# Shaping a minibinder to a bacterial DUF1415 protein

The starting design is a helical minibinder of 89 residues, set against a bacterial DUF1415 domain-containing protein.

Target: MVVGLNLCPFSHNVIAQDQVYYAICDATIDAQLKQFYVNELQRLLGANENDVATSLLMFTRGLEEFDDYLDLLDWFQQLLEKAELTEHVQLASFHPQYQFEGVAANDLSHFTNRSPYPTIHLLRQDQMTKALAHVLDPKKIYIDNIKTLNKLGRQQVEALCPWGK

Starting binder: DEFMELLDAVIEWFERRGRRNIEARQIFEFLRSQYRAAEDDPERRRFFRRILRVIVEEALDFFEDNDDDDFPDFPDVIEKLRDLLDLLN

Predicted starting complex, target first:
Amino acid sequence: MVVGLNLCPFSHNVIAQDQVYYAICDATIDAQLKQFYVNELQRLLGANENDVATSLLMFTRGLEEFDDYLDLLDWFQQLLEKAELTEHVQLASFHPQYQFEGVAANDLSHFTNRSPYPTIHLLRQDQMTKALAHVLDPKKIYIDNIKTLNKLGRQQVEALCPWGK
Amino acid sequence: DEFMELLDAVIEWFERRGRRNIEARQIFEFLRSQYRAAEDDPERRRFFRRILRVIVEEALDFFEDNDDDDFPDFPDVIEKLRDLLDLLN
């Protein structure tokens, strides 16, 4: 959905060049979820960016509850910060029930980050810098995505994202 | 390799505790396997050492916070974790 609605221009270019590594985890136990994240983080850091520009970590059985997802996401982010890897990698978060903090529960903007499965996007900092190099106002990407959702309306957005109700 | 010997000792400590701390044991076993896999890749090992340091620090914090009379064997693993952390710094 996010890619199909052109909600992330970086994703379109990377997908077209077949440079996205898709990783699937069907674990439900915290230790196994953490191991999966560490393994995929190491894969990205060790791979040539021309082979793996970015990674999508999809959790097919775990983290169905958004609060559980947020707890583990905090651990994932803290690992990057404490290991001083934030200059190399950033995380983008997606969840079927995604909700931005401080935003009304029924706001359509939440759909920009709703996905069929709990998902973590591992983005290389230098790839993001290159993708945004020609963008005069990076915040406009977010604003345009919100405008697209509002233009479609709730009924059509929910039809495109049935897991997000 | 002194680093790997100490990591093995930490894992052995967890193994001797049977079903207790199974998640921690599994994490350290996984980390050991990842460190071995990066044997011929110094850059991958450098990033991995940073990750391992954080996980060792978390484990150390846990055992130090829970070190009381009910867990008289925790000082042993705390010492091993401190030694491992010294090699990672």

All structures and binding effects described here come from computation, not measurement.

The binder's second helix lies along the target's A31 to N39, with binder F30 resting on Q35, V38 and N39. From its third helix, F47, I51 and V54 cover a largely nonpolar target patch that includes L45, L79 and L85, while E58 hydrogen-bonds to target W75. Each mutant is compared with the reference, the best design up to that point.

## D76E

Binder D76, in the fourth helix, has no steady contact with the target. The D76E variant is predicted to bind about as well, and the reference stands. Glutamate keeps the charge and is equally out of reach.

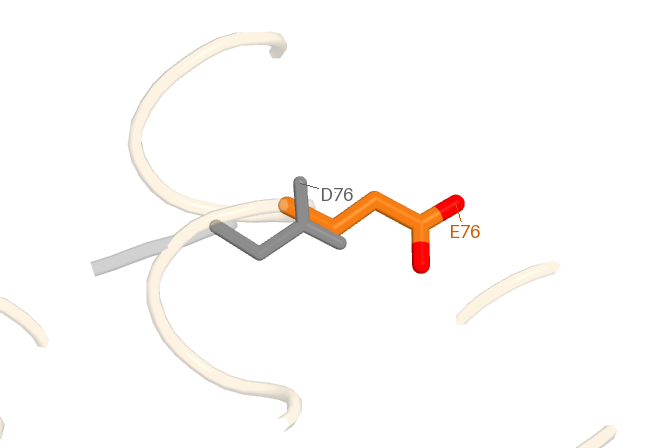
D76E, with no target residue near enough to draw; close-ups show old side chains in gray, new ones in orange and target residues in blue. These views use one predicted model apiece and draw its polar contacts as dashes; the discussion ignores those that don't recur across predictions.

## E43R

Binder E43, in the third helix, also lacks a steady contact. After E43R, the binder is expected to hold on more tightly, and this mutant becomes the reference. The arginine packs on target G46, although binder I27 leaves target A31. Its reach probably helps, and positive charge may suit a target rich in acidic residues.

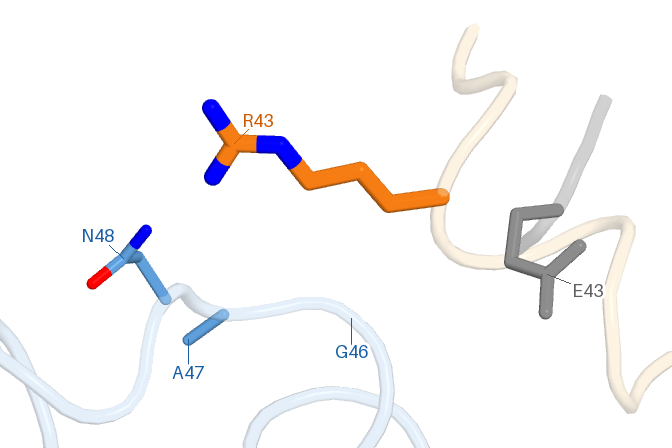
E43R near target G46, A47 and N48, with the old binder overlaid on the new pose.

## E23Y

In this reference, binder E23 of the second helix touches nothing steadily. When E23Y is modeled, the complex is essentially unaffected, and the substitution is not kept. The tyrosine packs on target I29 and A31, but this peripheral contact seems to add little.

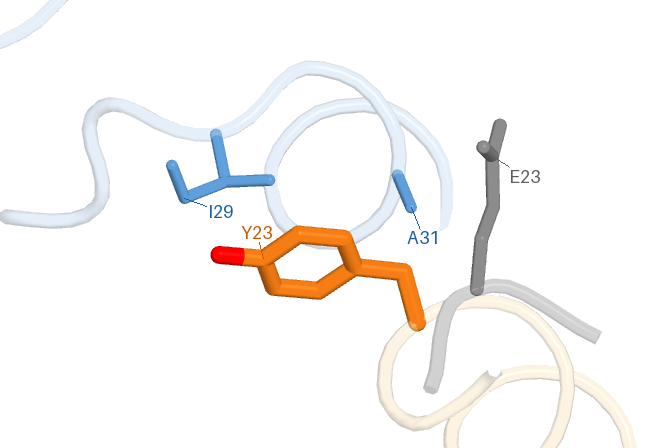
E23Y beside target I29 and A31.

## Q34W/R44Q/E58A

Binder Q34, in the second helix, now hydrogen-bonds to target Q42. In the third, R44 lies near the like-charged target R43, and E58 packs on and hydrogen-bonds to target W75. This variant is predicted to bind worse. Tryptophan packs on target V38 and Q42, and the new glutamine bonds to Q42, but alanine abandons W75. That loss may matter, though the effects cannot be separated.

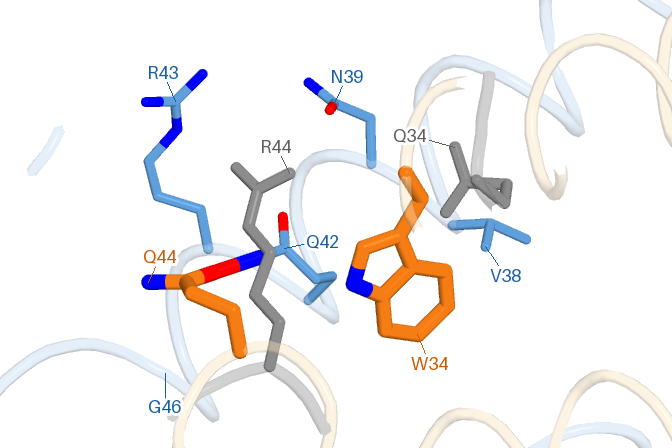
R44Q and Q34W amid target V38, N39, Q42, R43 and G46.

## Q34H/R50H

Binder Q34 bonds to target Q42, while R50, in the third helix, packs on target A83 and bonds to the backbone of E84. After Q34H/R50H, the predicted hold is far looser. No reliable pose emerges. Histidine may be too short to replace either hydrogen bond.

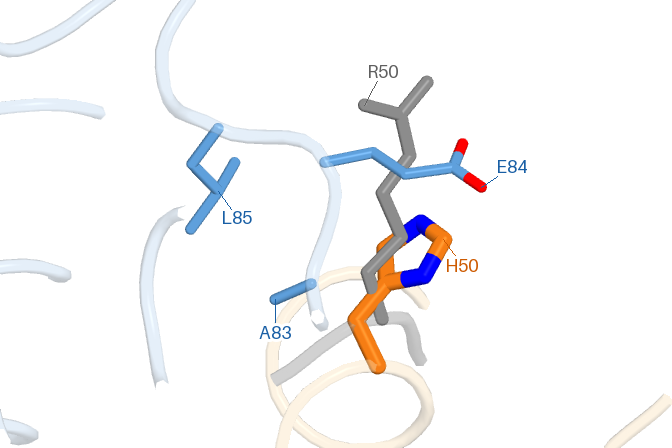
R50H with target A83, E84 and L85.

## F30Y/R50F/E58M

Binder F30 rests on target Q35 and V38, R50 on A83 and E84, and E58 on W75. When these substitutions are modeled, the complex is destabilized. Tyrosine gains a bond to the target's Q35 backbone, but phenylalanine and methionine offer only packing where there were hydrogen bonds. The pose shifts, drawing binder F47 and I51 off target L85, which plausibly adds to the cost.

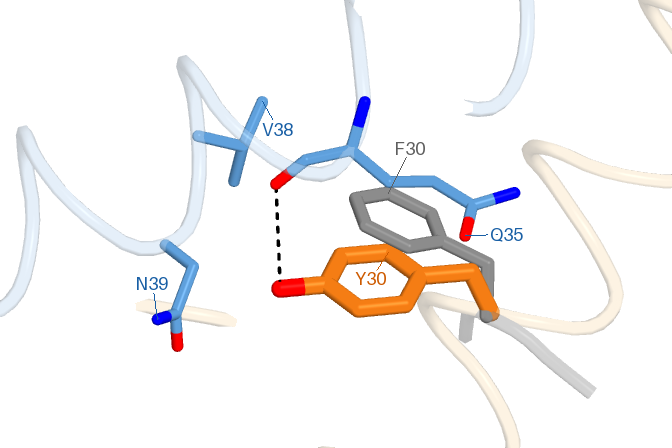
F30Y against target Q35, V38 and N39.

## Q34E/R43H/R44K

Binder Q34 bonds to target Q42, binder R43 packs on G46, and binder R44 sits near the target's R43. The variant is predicted to bind worse. All the replacements merely graze the target, suggesting that even related side chains can miss contacts that depend on length and bonding geometry.

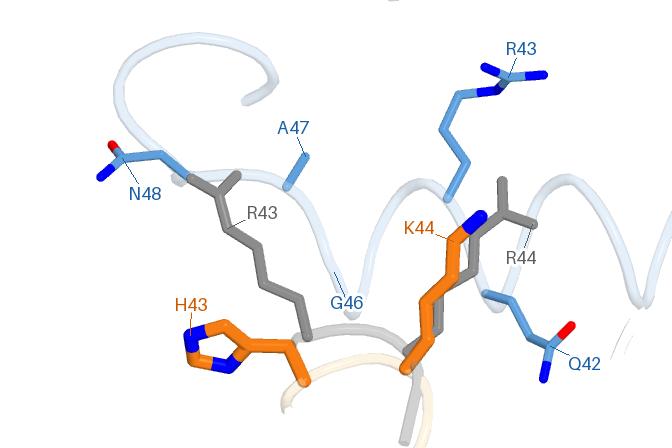
R43H and R44K near target Q42, R43, G46, A47 and N48.

## F30Y/R43M

Binder F30 lies on target Q35 and V38, and binder R43 on G46. After F30Y/R43M, the binder is expected to hold more loosely. Tyrosine adds hydrogen bonds to target N39, while methionine finds no steady partner. Either losing the arginine or placing a hydroxyl here could be responsible.

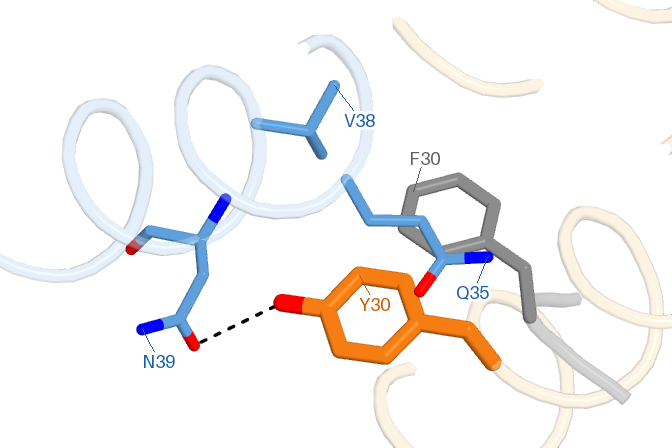
F30Y alongside target Q35, V38 and N39.

## F47Q

Binder F47, in the third helix, packs on target L45, L85 and H88. When F47Q is modeled, the complex is greatly destabilized, and the binder cannot be placed with confidence. A polar amide is probably a poor substitute for a ring that covers leucines. The reference remains the E43R design.

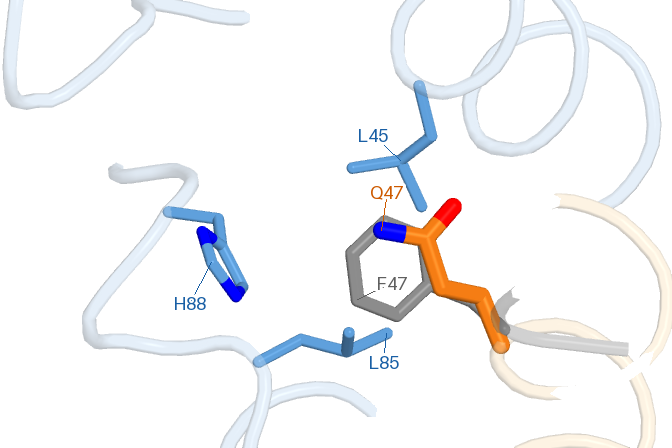
F47Q with target L45, L85 and H88.

## F14L/I27R/Q34I

Binder F14, in the first helix, and I27, in the second, have no steady contacts; Q34 bonds to target Q42. The variant is predicted to bind better and becomes the reference. Only the isoleucine touches the target, packing on V38. Nearby, binder F30 gains target K34 and W75, and binder S33 bonds to Q35. Nonpolar packing on valine may seat the helix better, though the other substitutions could contribute.

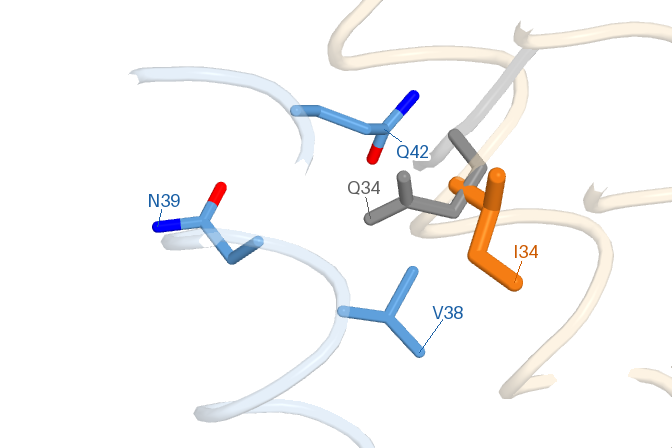
Q34I beside target V38, N39 and Q42.

## I34G/R43L

Binder I34 packs on target V38, and binder R43 on G46. After I34G/R43L, the computed hold is much looser. Neither contact survives, the pose shifts, and binder F30 leaves target K34 and W75. Glycine removes the packing side chain and may also weaken the helix.

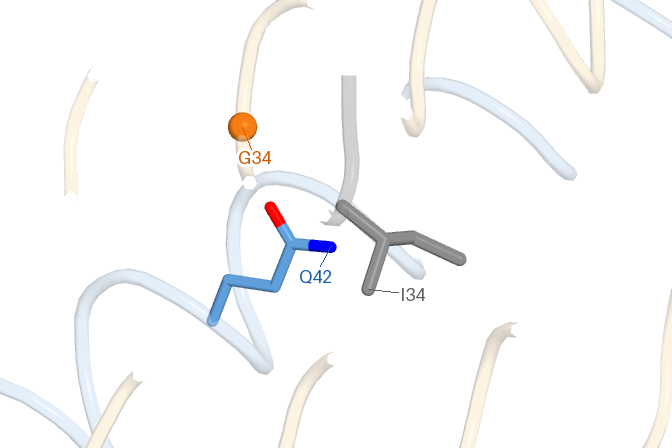
I34G near target Q42, with the old binder overlaid on the new pose.

## R44Q

Binder R44 now bonds to target N39 and packs on Q42, still close to the target's R43. When R44Q is modeled, the complex is destabilized. Glutamine moves to target L45 and G46, while binder R43 loses G46 and binder F30 loses W75. Any relief of charge repulsion seems outweighed by the rearrangement.

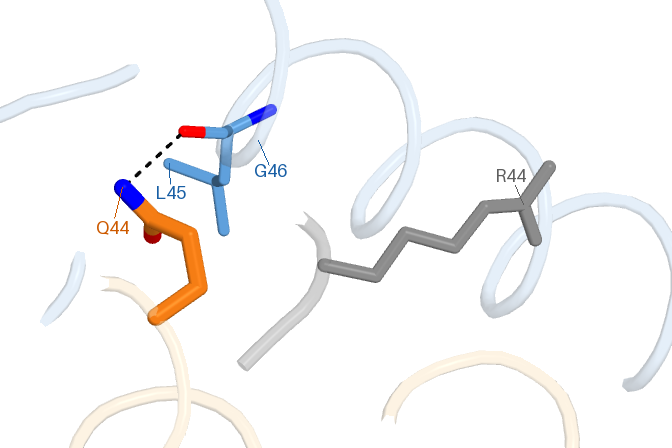
R44Q by target L45 and G46, with the old binder overlaid on the new pose.

## V54R/E58D

Binder V54, in the third helix, nestles among target L79, K82 and A83, a turn from E58 on W75. This variant is predicted to bind far worse and has no dependable pose. Arginine may crowd the valine's site and repel K82, while aspartate may fall short of W75.

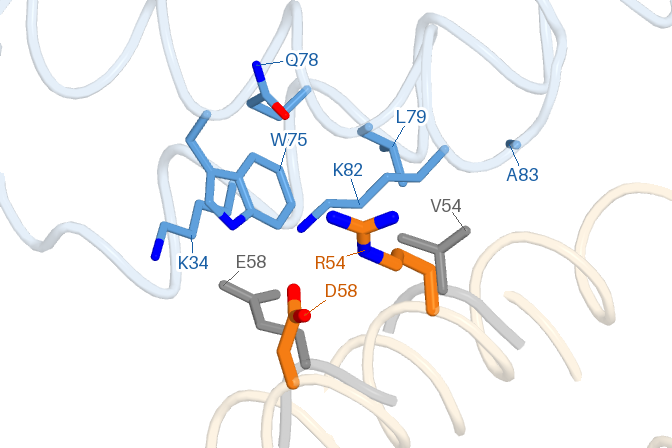
V54R and E58D, overlaid on the earlier pose, with target K34, W75, Q78, L79, K82 and A83.

## F30W/F48L

Binder F30 packs on target K34, Q35, V38 and W75, whereas F48, in the third helix, only brushes Q42. After F30W/F48L, the binder is expected to hold more tightly, making this the reference. Tryptophan keeps the same partners and may cover them more fully; leucine remains marginal, though its share is unknown. Binder I34 gains a backbone bond to target Q42, while binder S33 and R44 lose their hydrogen bonds.

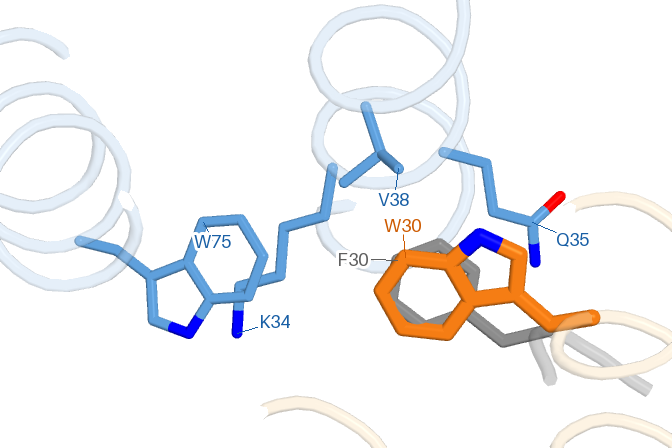
F30W among target K34, Q35, V38 and W75.

## I34Q/L60I

Binder I34 packs on target V38 and bonds through its backbone to Q42; L60, in the third helix, makes no steady contact. When this pair is modeled, the complex is strongly destabilized. Glutamine bonds to Q42 but gives up V38, and binder W30 leaves target K34 and W75. Isoleucine at 34 may therefore support the neighboring ring, although an effect of L60I cannot be excluded.

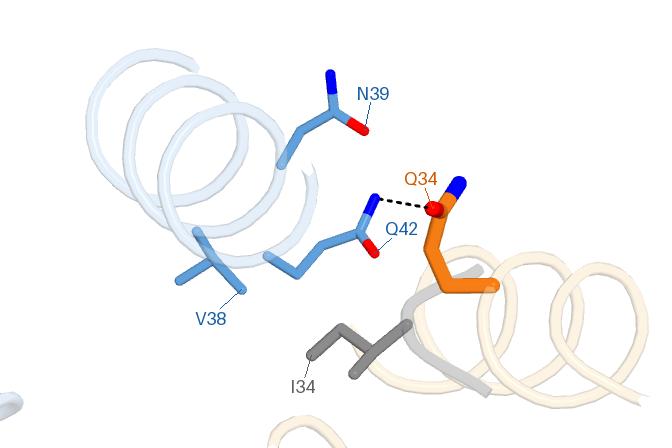
I34Q beside target V38, N39 and Q42.

## E23Y/R44Q/L48F

Binder E23 has no steady partner, R44 lies near target R43, and L48 skims target Q42. The variant is predicted to bind far worse. Glutamine packs on target G46 as binder R43 loses it, and neither new ring gains a steady contact. These small changes do not explain so large a drop.

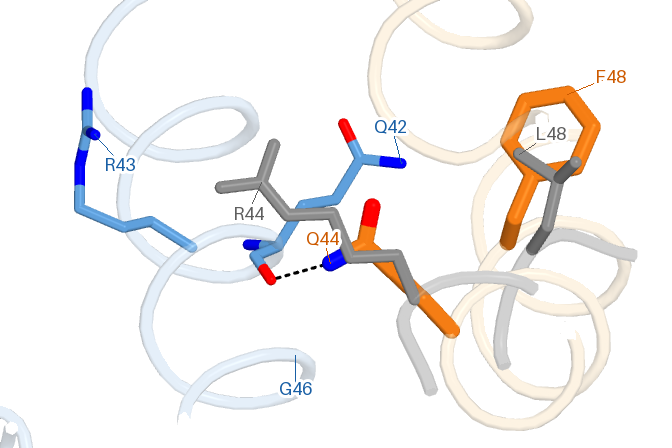
R44Q and L48F near target Q42, R43 and G46.

## E12D/R44Q

Binder E12, in the first helix, does not engage the target, and R44 neighbors target R43. After E12D/R44Q, the predicted hold is looser. Aspartate stays uninvolved, while residue 44 contacts target Q42 and G46. Binder W30 loses target K34 and W75, and I34 loses V38, suggesting that the second helix is less well seated.

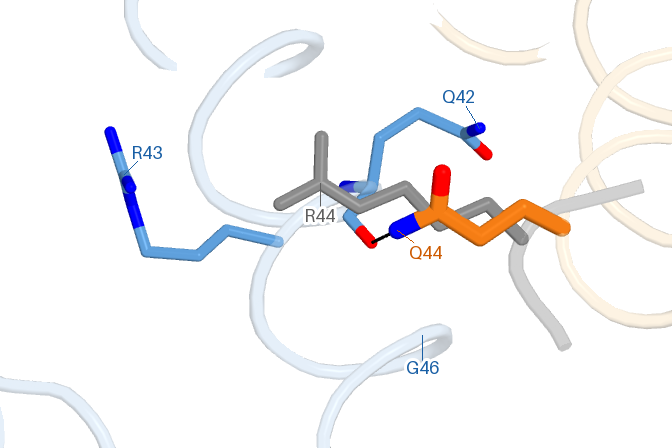
R44Q with target Q42, R43 and G46.

## E23Y/R44Q

Binder E23 is again free of steady contacts, and R44 is close to target R43. When E23Y/R44Q is modeled, the complex is greatly destabilized. Tyrosine finds no partner, and residue 44 bonds through its backbone to target Q42. Binder W30 and I34 lose the same packing as in the preceding mutant, which may account for part of the decline.

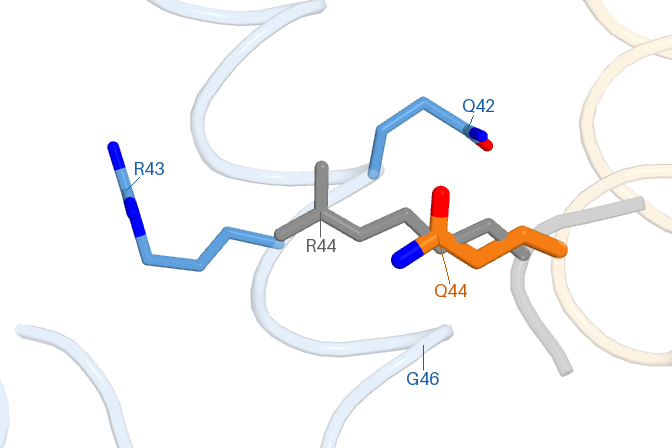
R44Q next to target Q42, R43 and G46.

## The resulting design

The best design carries F14L/I27R/F30W/Q34I/E43R/F48L. It has a confidently modeled interface and is predicted to bind far better than the starting design.

Final binder: DEFMELLDAVIEWLERRGRRNIEARQRFEWLRSIYRAAEDDPRRRRFLRRILRVIVEEALDFFEDNDDDDFPDFPDVIEKLRDLLDLLN

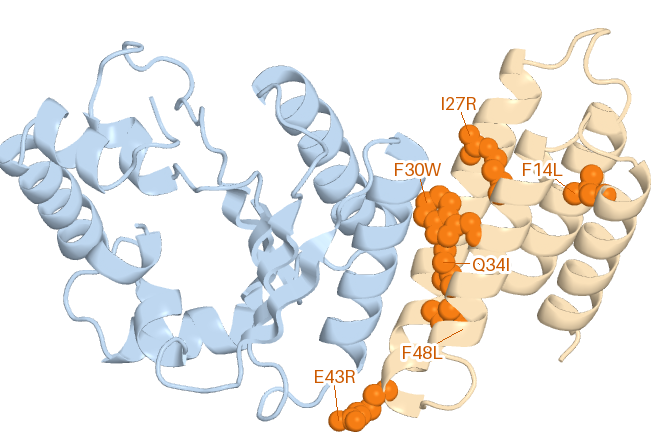
The final complex, with the target in pale blue, the binder in pale orange and side chains that differ from the start as orange spheres.

## What the target asks of a binder

The predictions favor nonpolar packing from the binder's second and third helices. On the second, they favor tryptophan at 30, against target K34, Q35, V38 and W75, and isoleucine at 34, on V38. On the third, they favor phenylalanine at 47, over target L45, L85 and H88, and compact nonpolar residues at 51, 54 and 55, on L85, L79 and W75 respectively.

Long polar side chains complete the modeled interface: binder R43 reaches target G46, R50 the E84 backbone, and E58 W75. Arginine is also preferred at binder 44 despite the like charge nearby, since every mutant replacing it fares worse.

The clearest substitutions to avoid are F47Q and R44Q, each tested alone. With less certainty, because they came in combinations, the predictions disfavor tyrosine at 30, glycine or polar residues at 34, arginine at 54, and replacing the binder's R43, R50 or E58. An added contact or hydrogen bond is no guarantee of improvement, particularly when existing packing is lost.